Design review of a nanobody against the helix face of an Ambispora protein

A lysine near the end of a charged helix is the residue to know first at this site. Acidic, basic and small nonpolar side chains surround it, so a binder has to pair charges and cover greasy surface within a small area. The target was 12738_t:CDS:1 from Ambispora, possibly one domain of a longer protein, and the binder was a nanobody.

Target sequence: MSDKTYNVLYKPDTPSSVIDKHEADFKAQGAKVVRNKLYKGLMVTMPEANFTVFSAQKDPHIDTIEADGEVKTQ

Starting nanobody: QVQLQESGGGLVQAGGSLRLSCAVSGITISDYFMYWYRQAPGKQRELVAIIIRDGTPFYADSAKGRFTISRDNTKNTVYLQMDNLKPEDTAVYYCNAEDDDGNYWGQGTQVTVSS

Predicted structure:
Amino acid sequence: MSDKTYNVLYKPDTPSSVIDKHEADFKAQGAKVVRNKLYKGLMVTMPEANFTVFSAQKDPHIDTIEADGEVKTQ
Amino acid sequence: QVQLQESGGGLVQAGGSLRLSCAVSGITISDYFMYWYRQAPGKQRELVAIIIRDGTPFYADSAKGRFTISRDNTKNTVYLQMDNLKPEDTAVYYCNAEDDDGNYWGQGTQVTVSS
């Protein structure tokens, strides 16, 4: 029922165009998205089922995904 | 001093087309995510389309296949071509520019689609 917040951390060499495209795609799906100014990352708020589709793609530019209230190392 | 000014709205019959324009001053549109939103009476404002910094467009489901977002960087203007219009497209359409530091809105342009 409730949305969850995910922290998507990108590898340092990730082009900003990759992050721009992910951000726009999340927004087009109706997610709240905040771009991190301190490191290459997106904070995405959306239903877990919808985010699972994204995470299952295993985009090679992504370093770590952290869910709100849960810490997972890669 | 940032100004976004929409135009091109009006009354159109179902099945018709309109082209909206958003003339922008005070910022360079290719540095921003540019959006079209719409709001019908009694409804929440909803996203219609995005054009990101490199020019790639994205669309909400309600707009796919009928609407096209584009821009002309030399005129600093964003467009929304709306084809095969339906009465449910009736709304005020808003242009929005967003980056990490700024978020700017136009005043809106009315689109009315009669059956």

Numbering is sequential along each chain. The lysine is the target's K27. In the starting model the binder's Y35 (CDR1) hydrogen-bonded to it and E98 (CDR3) formed a salt bridge with it. Elsewhere, R53 and D54 in CDR2 paired with the target's D20 and K21, while F33, I50, I52 and F58 covered the helix around A24. CDR3 reached the target's K37 through D100 and D101. All structures and binding effects described here were computed, and none should be taken as a laboratory measurement.

The first variant was F58->Y + Y59->F + D101->S. F58 lay against the target's K21, A24 and D25, Y59 only grazed A28, and D101 held a salt bridge with K37. The combination was predicted to improve binding by a large margin, and all three substitutions were carried forward. Y58 kept A24 and D25 but not K21, F59 still grazed A28, and S101 had no lasting contact. The contacts did not explain the gain, since a salt bridge had disappeared.

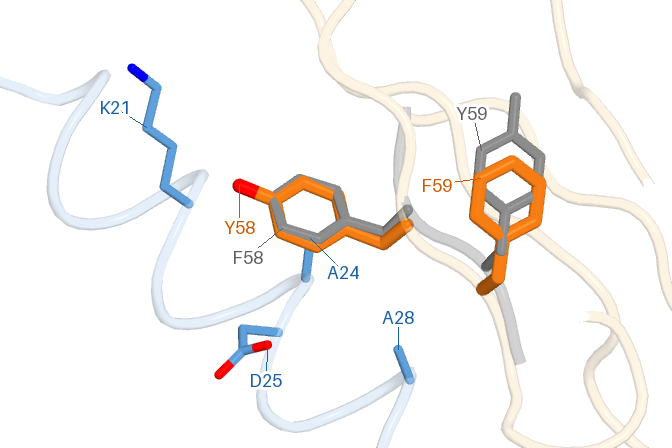
Close-up of F58->Y and Y59->F, old side chains gray and new ones orange, with the target's K21, A24, D25 and A28 in blue. The close-ups each come from a single predicted structure, whose polar contacts are dashed; the text counts only contacts that most of the models share.

Next came F33->I + Y58->T + F59->I. F33 in CDR1 covered the target's D20, E23 and A24, and Y58 and F59 were placed as just described. As a variant of the current lead, this was a weaker binder in the prediction, and the lead stood. I33 reached only D20, T58 only A24, and I59 still grazed A28. D61 gained a backbone-to-backbone hydrogen bond with A28, but D54 lost its salt bridge with K21. The smaller side chains at 33 and 58 probably covered less of the helix.

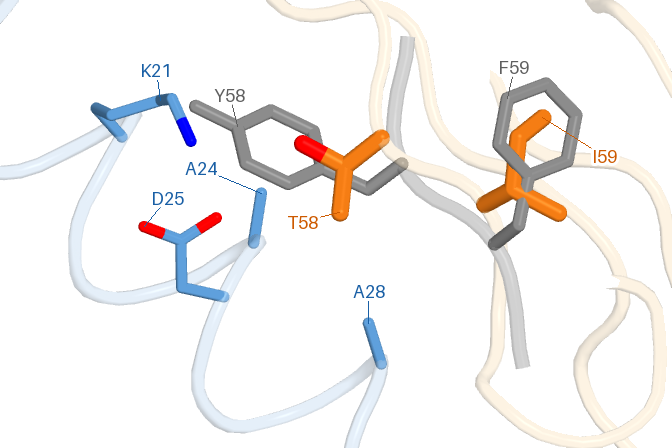
Close-up of Y58->T and F59->I beside the target's K21, A24, D25 and A28.

The next variant, R53->N + D54->E + Y58->D, fell entirely within CDR2. R53 paired with the target's D20 while sitting near the like-charged R35, D54 paired with K21, and Y58 covered A24 and D25. The variant was predicted to engage the target far less strongly than the current lead did, so nothing was kept. The model gave no reliable placement, leaving no new contacts to read. One likely factor was charge: N53 could no longer pair with D20, and D58 would have put an acid near D25.

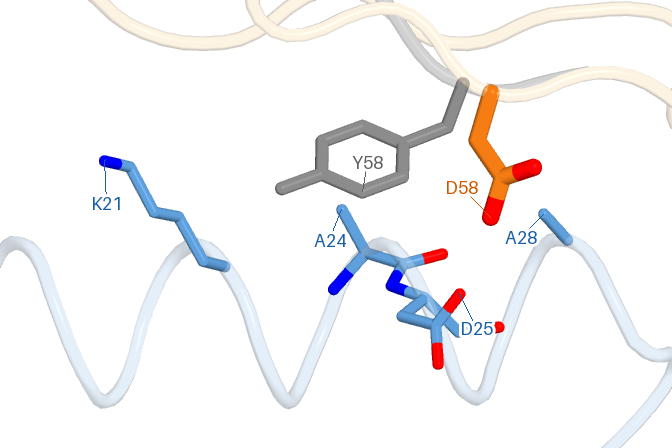
Close-up of Y58->D laid onto the earlier design's pose, with the target's K21, A24, D25 and A28.

F33->T + I52->N + Y58->F followed. F33 and Y58 covered the helix as before, and I52 (CDR2) lay against the target's D20 and K21. Following these substitutions, the modelled complex with the target was far less stable, and the lead was unchanged. The interface could not be placed with any certainty. Polar T33 and N52 probably gave up nonpolar cover.

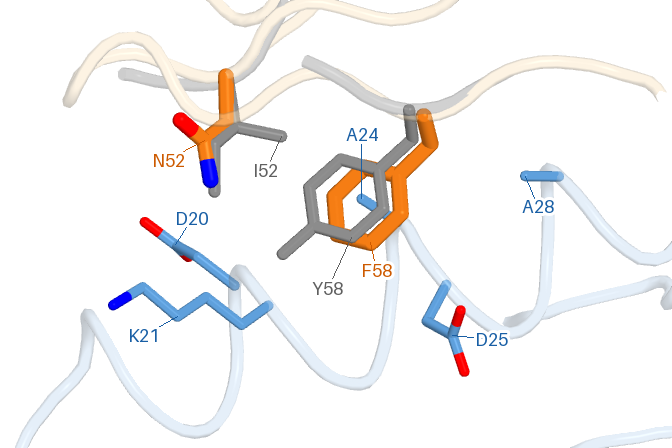
Close-up of Y58->F and I52->N laid onto the earlier design's pose, with the target's D20, K21, A24, D25 and A28.

F33->L + Y35->D changed two CDR1 positions, the first covering D20, E23 and A24 and the second hydrogen-bonding to K27. The variant's predicted binding to the target outperformed the current lead, and both substitutions were carried forward. L33 kept D20 and E23, and D35 formed a salt bridge with K27. I50 now also touched K27, and D100 paired with R35, while D54 lost its link to K21 and E98 came near the like-charged E23. An acid facing K27 plausibly helped, though the two substitutions were never separated.

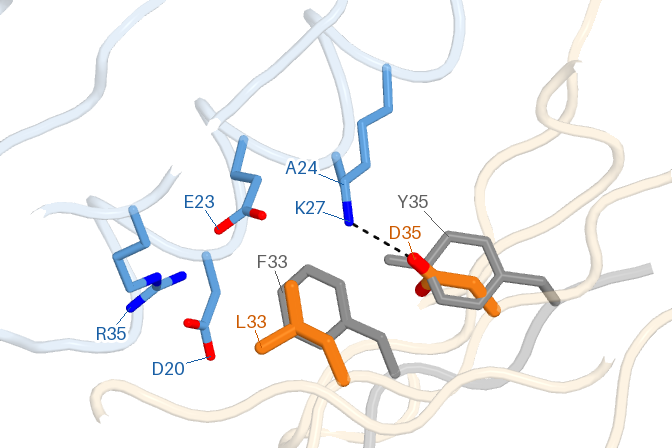
Close-up of F33->L and Y35->D with the target's D20, E23, A24, K27 and R35.

In I52->L + R53->K + S101->P, I52 covered the target's D20 and K21, R53 paired with D20, and S101 grazed K37. The combination was predicted to weaken binding severely, and the lead held. L52 kept D20 but not K21, K53 kept its salt bridge, and P101 still grazed K37. D100 lost its pairing with R35, which may have contributed.

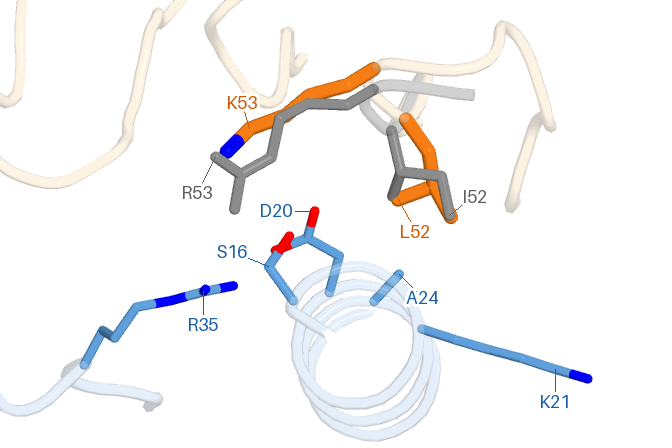
Close-up of I52->L and R53->K with the target's S16, D20, K21, A24 and R35.

Y32->F + E98->D paired a CDR1 residue that had no steady contact with a CDR3 acid that bridged to K27 and sat near E23. As a variant of the current lead, it was a far weaker binder by prediction and was set aside. D98 kept both of E98's relationships, F32 stayed out of contact, and L47 in the framework gained A28. These contacts did not explain so large a loss.

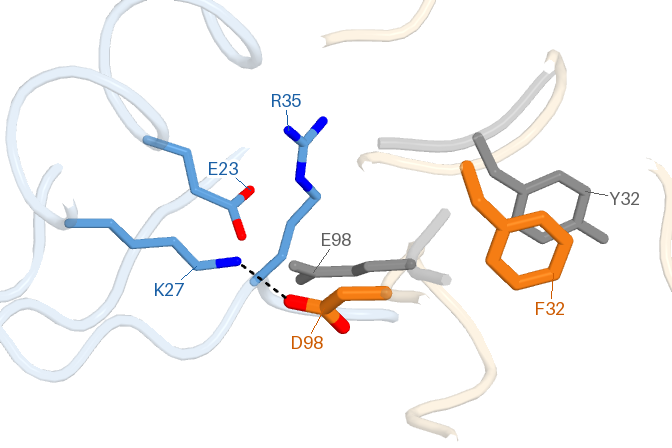
Close-up of E98->D and Y32->F with the target's E23, K27 and R35.

L33->I + R53->T came next. L33 lay against the target's D20 and E23, and R53 paired with D20. The variant was predicted to engage the target much less strongly than the current lead did, and neither substitution was kept. No dependable pose emerged. T53 carries no charge to offer D20, a likely part of the problem.

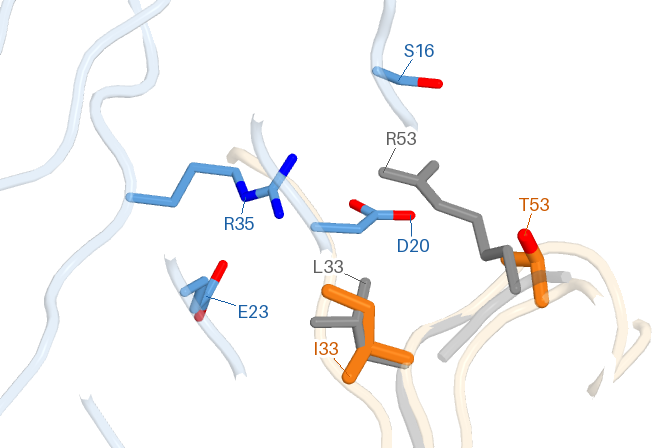
Close-up of L33->I and R53->T laid onto the earlier design's pose, with the target's S16, D20, E23 and R35.

D35->Y + I52->T + Y58->F put tyrosine back at a position that now bridged to K27. I52 covered D20 and K21, and Y58 covered A24 and D25. The computed complex with the target was far less stable, so the lead remained. Its contacts could not be assigned reliably. Losing the acid opposite K27 and the nonpolar side chain at 52 may both have counted.

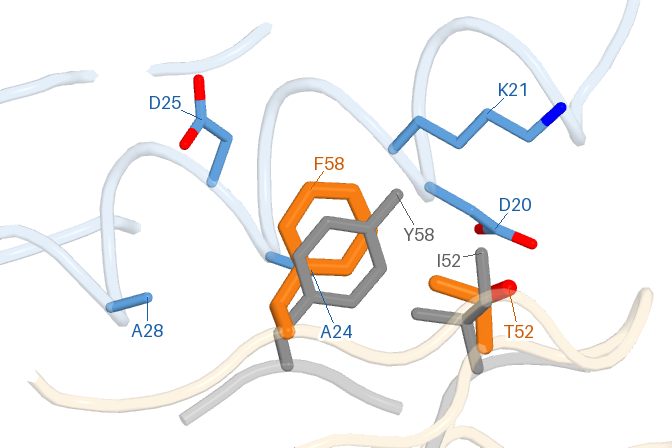
Close-up of Y58->F and I52->T with the target's D20, K21, A24, D25 and A28.

With Y58->F + F59->R + S101->I, the old residues covered A24 and D25, grazed A28 and grazed K37, respectively. The variant's predicted binding underperformed the current lead, which was retained. F58 touched K21 as well as A24 and D25, R59 still only grazed A28, and I101 gained a hydrogen bond from its backbone to K37. The contacts looked slightly richer, so they did not account for the loss.

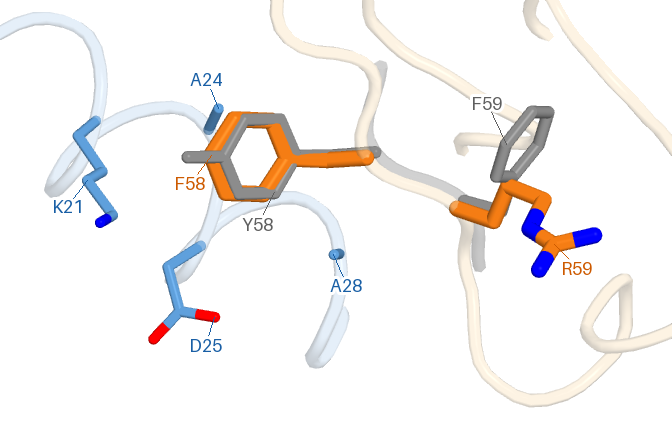
Close-up of Y58->F and F59->R with the target's K21, A24, D25 and A28.

F59->V + D100->W replaced a residue grazing A28 and a CDR3 acid that bridged to the target's R35. The pair was predicted to weaken binding greatly and was not adopted. No trustworthy set of contacts resulted. Tryptophan is bulky and uncharged, so it could not replace the pairing with R35.

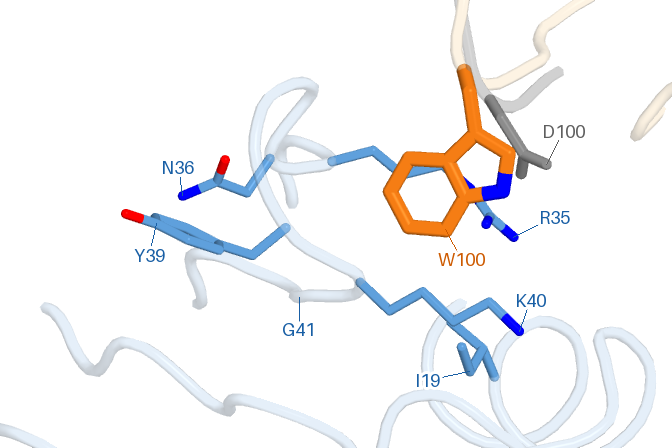
Close-up of D100->W with the target's I19, R35, N36, Y39, K40 and G41.

In R53->K + F59->I + S101->T, R53 bridged to D20, while F59 and S101 made only slight contact with A28 and K37. As a variant of the current lead, it was modelled as a far weaker binder, and the lead stayed. K53 kept the salt bridge, I59 and T101 kept their slight contacts, and Y37 gained a hydrogen bond to K27. I52, however, lost D20. Positive charge at 53 was apparently not sufficient by itself.

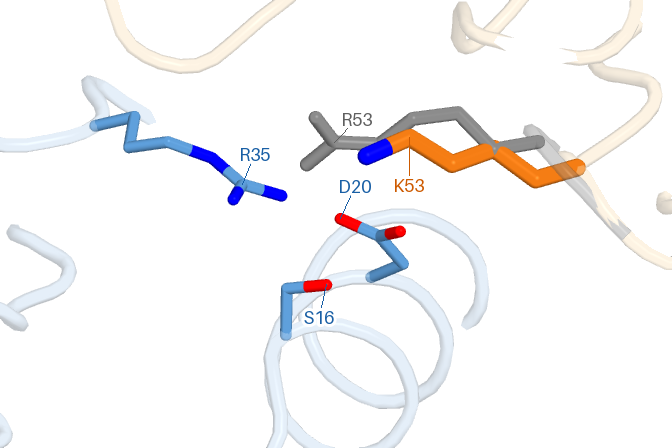
Close-up of R53->K with the target's S16, D20 and R35.

L33->P + I50->L + Y58->F altered three helix-covering positions: L33 on D20 and E23, I50 on A24 and K27, and Y58 on A24 and D25. The variant was predicted to engage the target far less strongly than the current lead did, and it was dropped. P33 made no steady contact, L50 kept only A24, and F58 exchanged D25 for K21. E98 and D100 also lost their salt bridges with K27 and R35, a likely contributor to the drop.

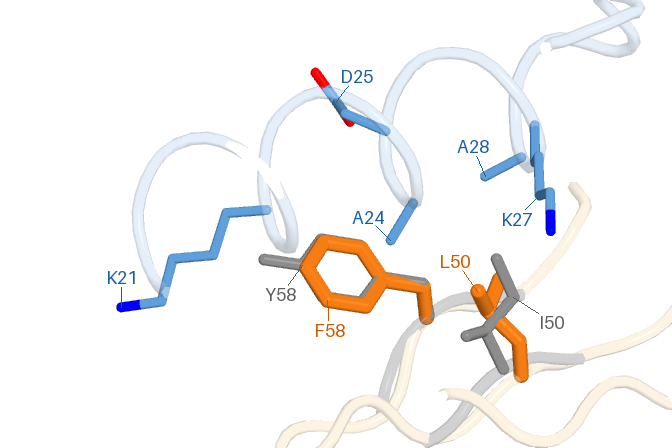
Close-up of Y58->F and I50->L with the target's K21, A24, D25, K27 and A28.

L33->Y + Y58->L + D100->T changed two helix-covering residues and the acid paired with R35. Following these substitutions, the complex with the target was predicted to be far less stable, and the lead was kept. The new contacts were too uncertain to describe. T100 has no negative charge for R35, which may be part of the reason.

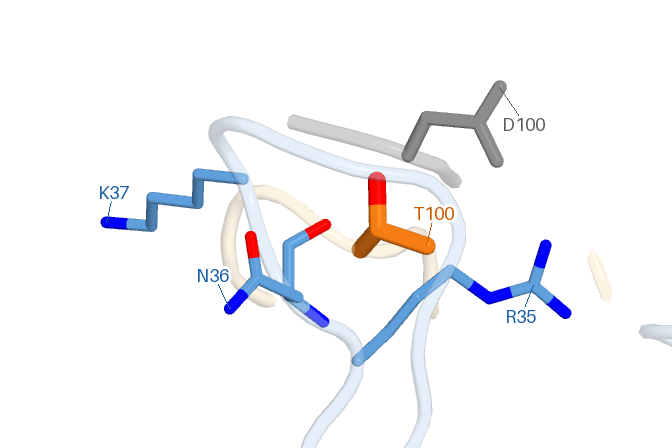
Close-up of D100->T laid onto the earlier design's pose, with the target's R35, N36 and K37.

L33->I + R53->T + Y58->F repeated an earlier pair and added a change at Y58, which covered A24 and D25. L33 again lay against D20 and E23, and R53 again paired with D20. The variant's predicted binding fell far below that of the current lead, which stayed in place. Again the pose was unreliable. The uncharged T53 remained a plausible liability, and the effect of F58 could not be separated.

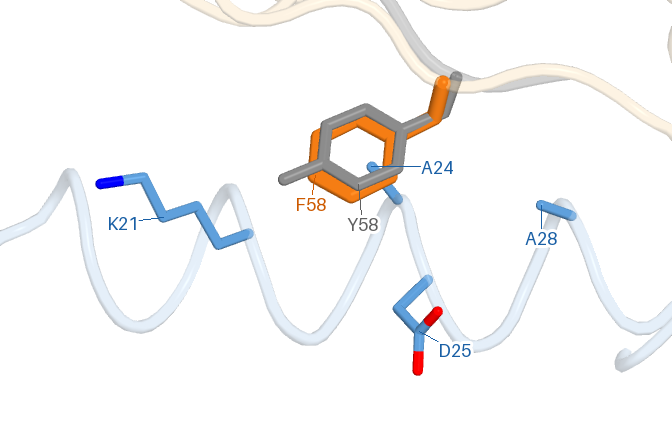
Close-up of Y58->F with the target's K21, A24, D25 and A28.

D35->R + E98->I + D99->E struck both acids paired with K27, along with D99, which grazed the target's R35. The combination was predicted to weaken binding drastically, and none of it was retained. No settled interface was modelled. R35 on the binder would have set positive charge against K27, and I98 would have removed a negative partner, so the charge match was probably lost.

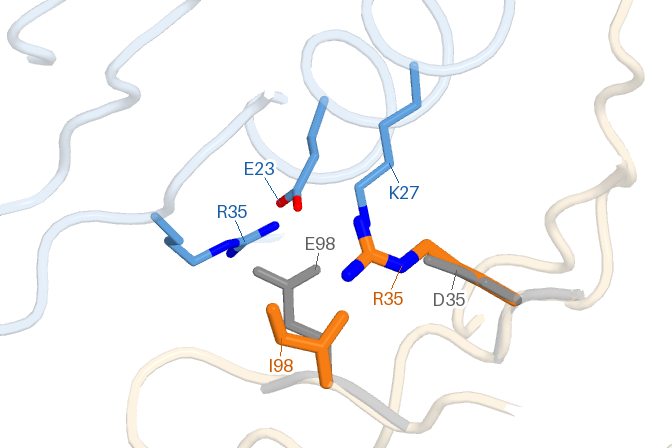
Close-up of E98->I and D35->R laid onto the earlier design's pose, with the target's E23, K27 and R35.

I50->Y + R53->S changed a CDR2 residue lying against A24 and K27 and the arginine paired with D20. As a variant of the current lead, it was a far weaker binder in the computation, and the lead did not change. Its contacts could not be resolved. S53 lost the charge that matched D20, and Y50 was larger than the isoleucine it replaced; either could have mattered.

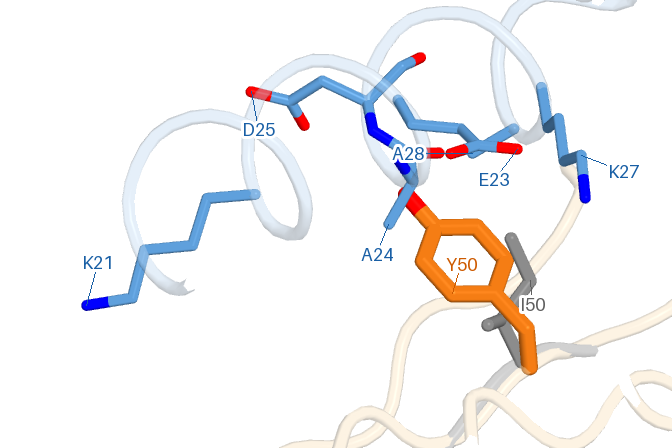
Close-up of I50->Y laid onto the earlier design's pose, with the target's K21, E23, A24, D25, K27 and A28.

The best design overall was therefore the one produced by F33->L + Y35->D, on top of F58->Y + Y59->F + D101->S. It was predicted to bind far more strongly than the starting nanobody.

Final nanobody: QVQLQESGGGLVQAGGSLRLSCAVSGITISDYLMDWYRQAPGKQRELVAIIIRDGTPYFADSAKGRFTISRDNTKNTVYLQMDNLKPEDTAVYYCNAEDDSGNYWGQGTQVTVSS

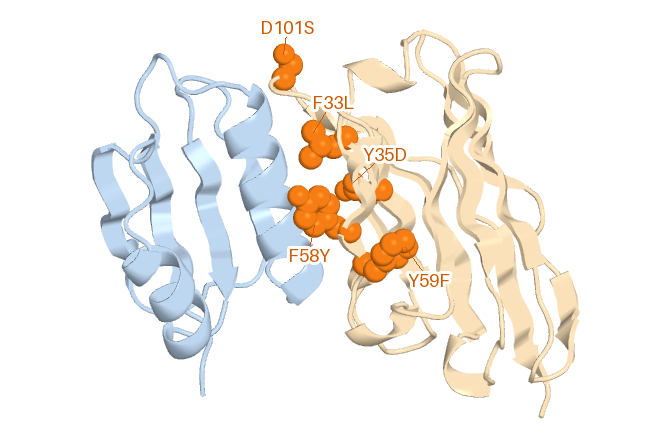
The whole final complex, target pale blue and binder pale orange, with side chains that differ from the start shown as orange spheres.

The predictions favor a binder that answers this target's charges while covering its helix. Around the target's K27 they favor acids at binder positions 35 and 98; variants with tyrosine or arginine at 35, or isoleucine at 98, fared much worse, always alongside other changes. Even aspartate at 98 came with a large loss, so glutamate is the safer choice. An acid at 100 suits the target's R35, and tryptophan and threonine there both accompanied large losses. Arginine at 53 suits D20: uncharged replacements did badly, and lysine did too despite keeping the salt bridge. D54's link to K21 looks less essential, because the final design lacks it.

For the helix surface, the predictions favor leucine at 33, isoleucine at 50 and 52, and tyrosine at 58. Polar residues at 52 are best avoided, and leucine there did no better. Phenylalanine at 58 kept its helix contacts wherever they could be read, yet every later variant carrying it was weaker. Positions 59 and 101 touch the target only lightly, and phenylalanine and serine are the choices to keep there. Because every variant combined substitutions, these are preferences for whole combinations more than proven effects of single residues.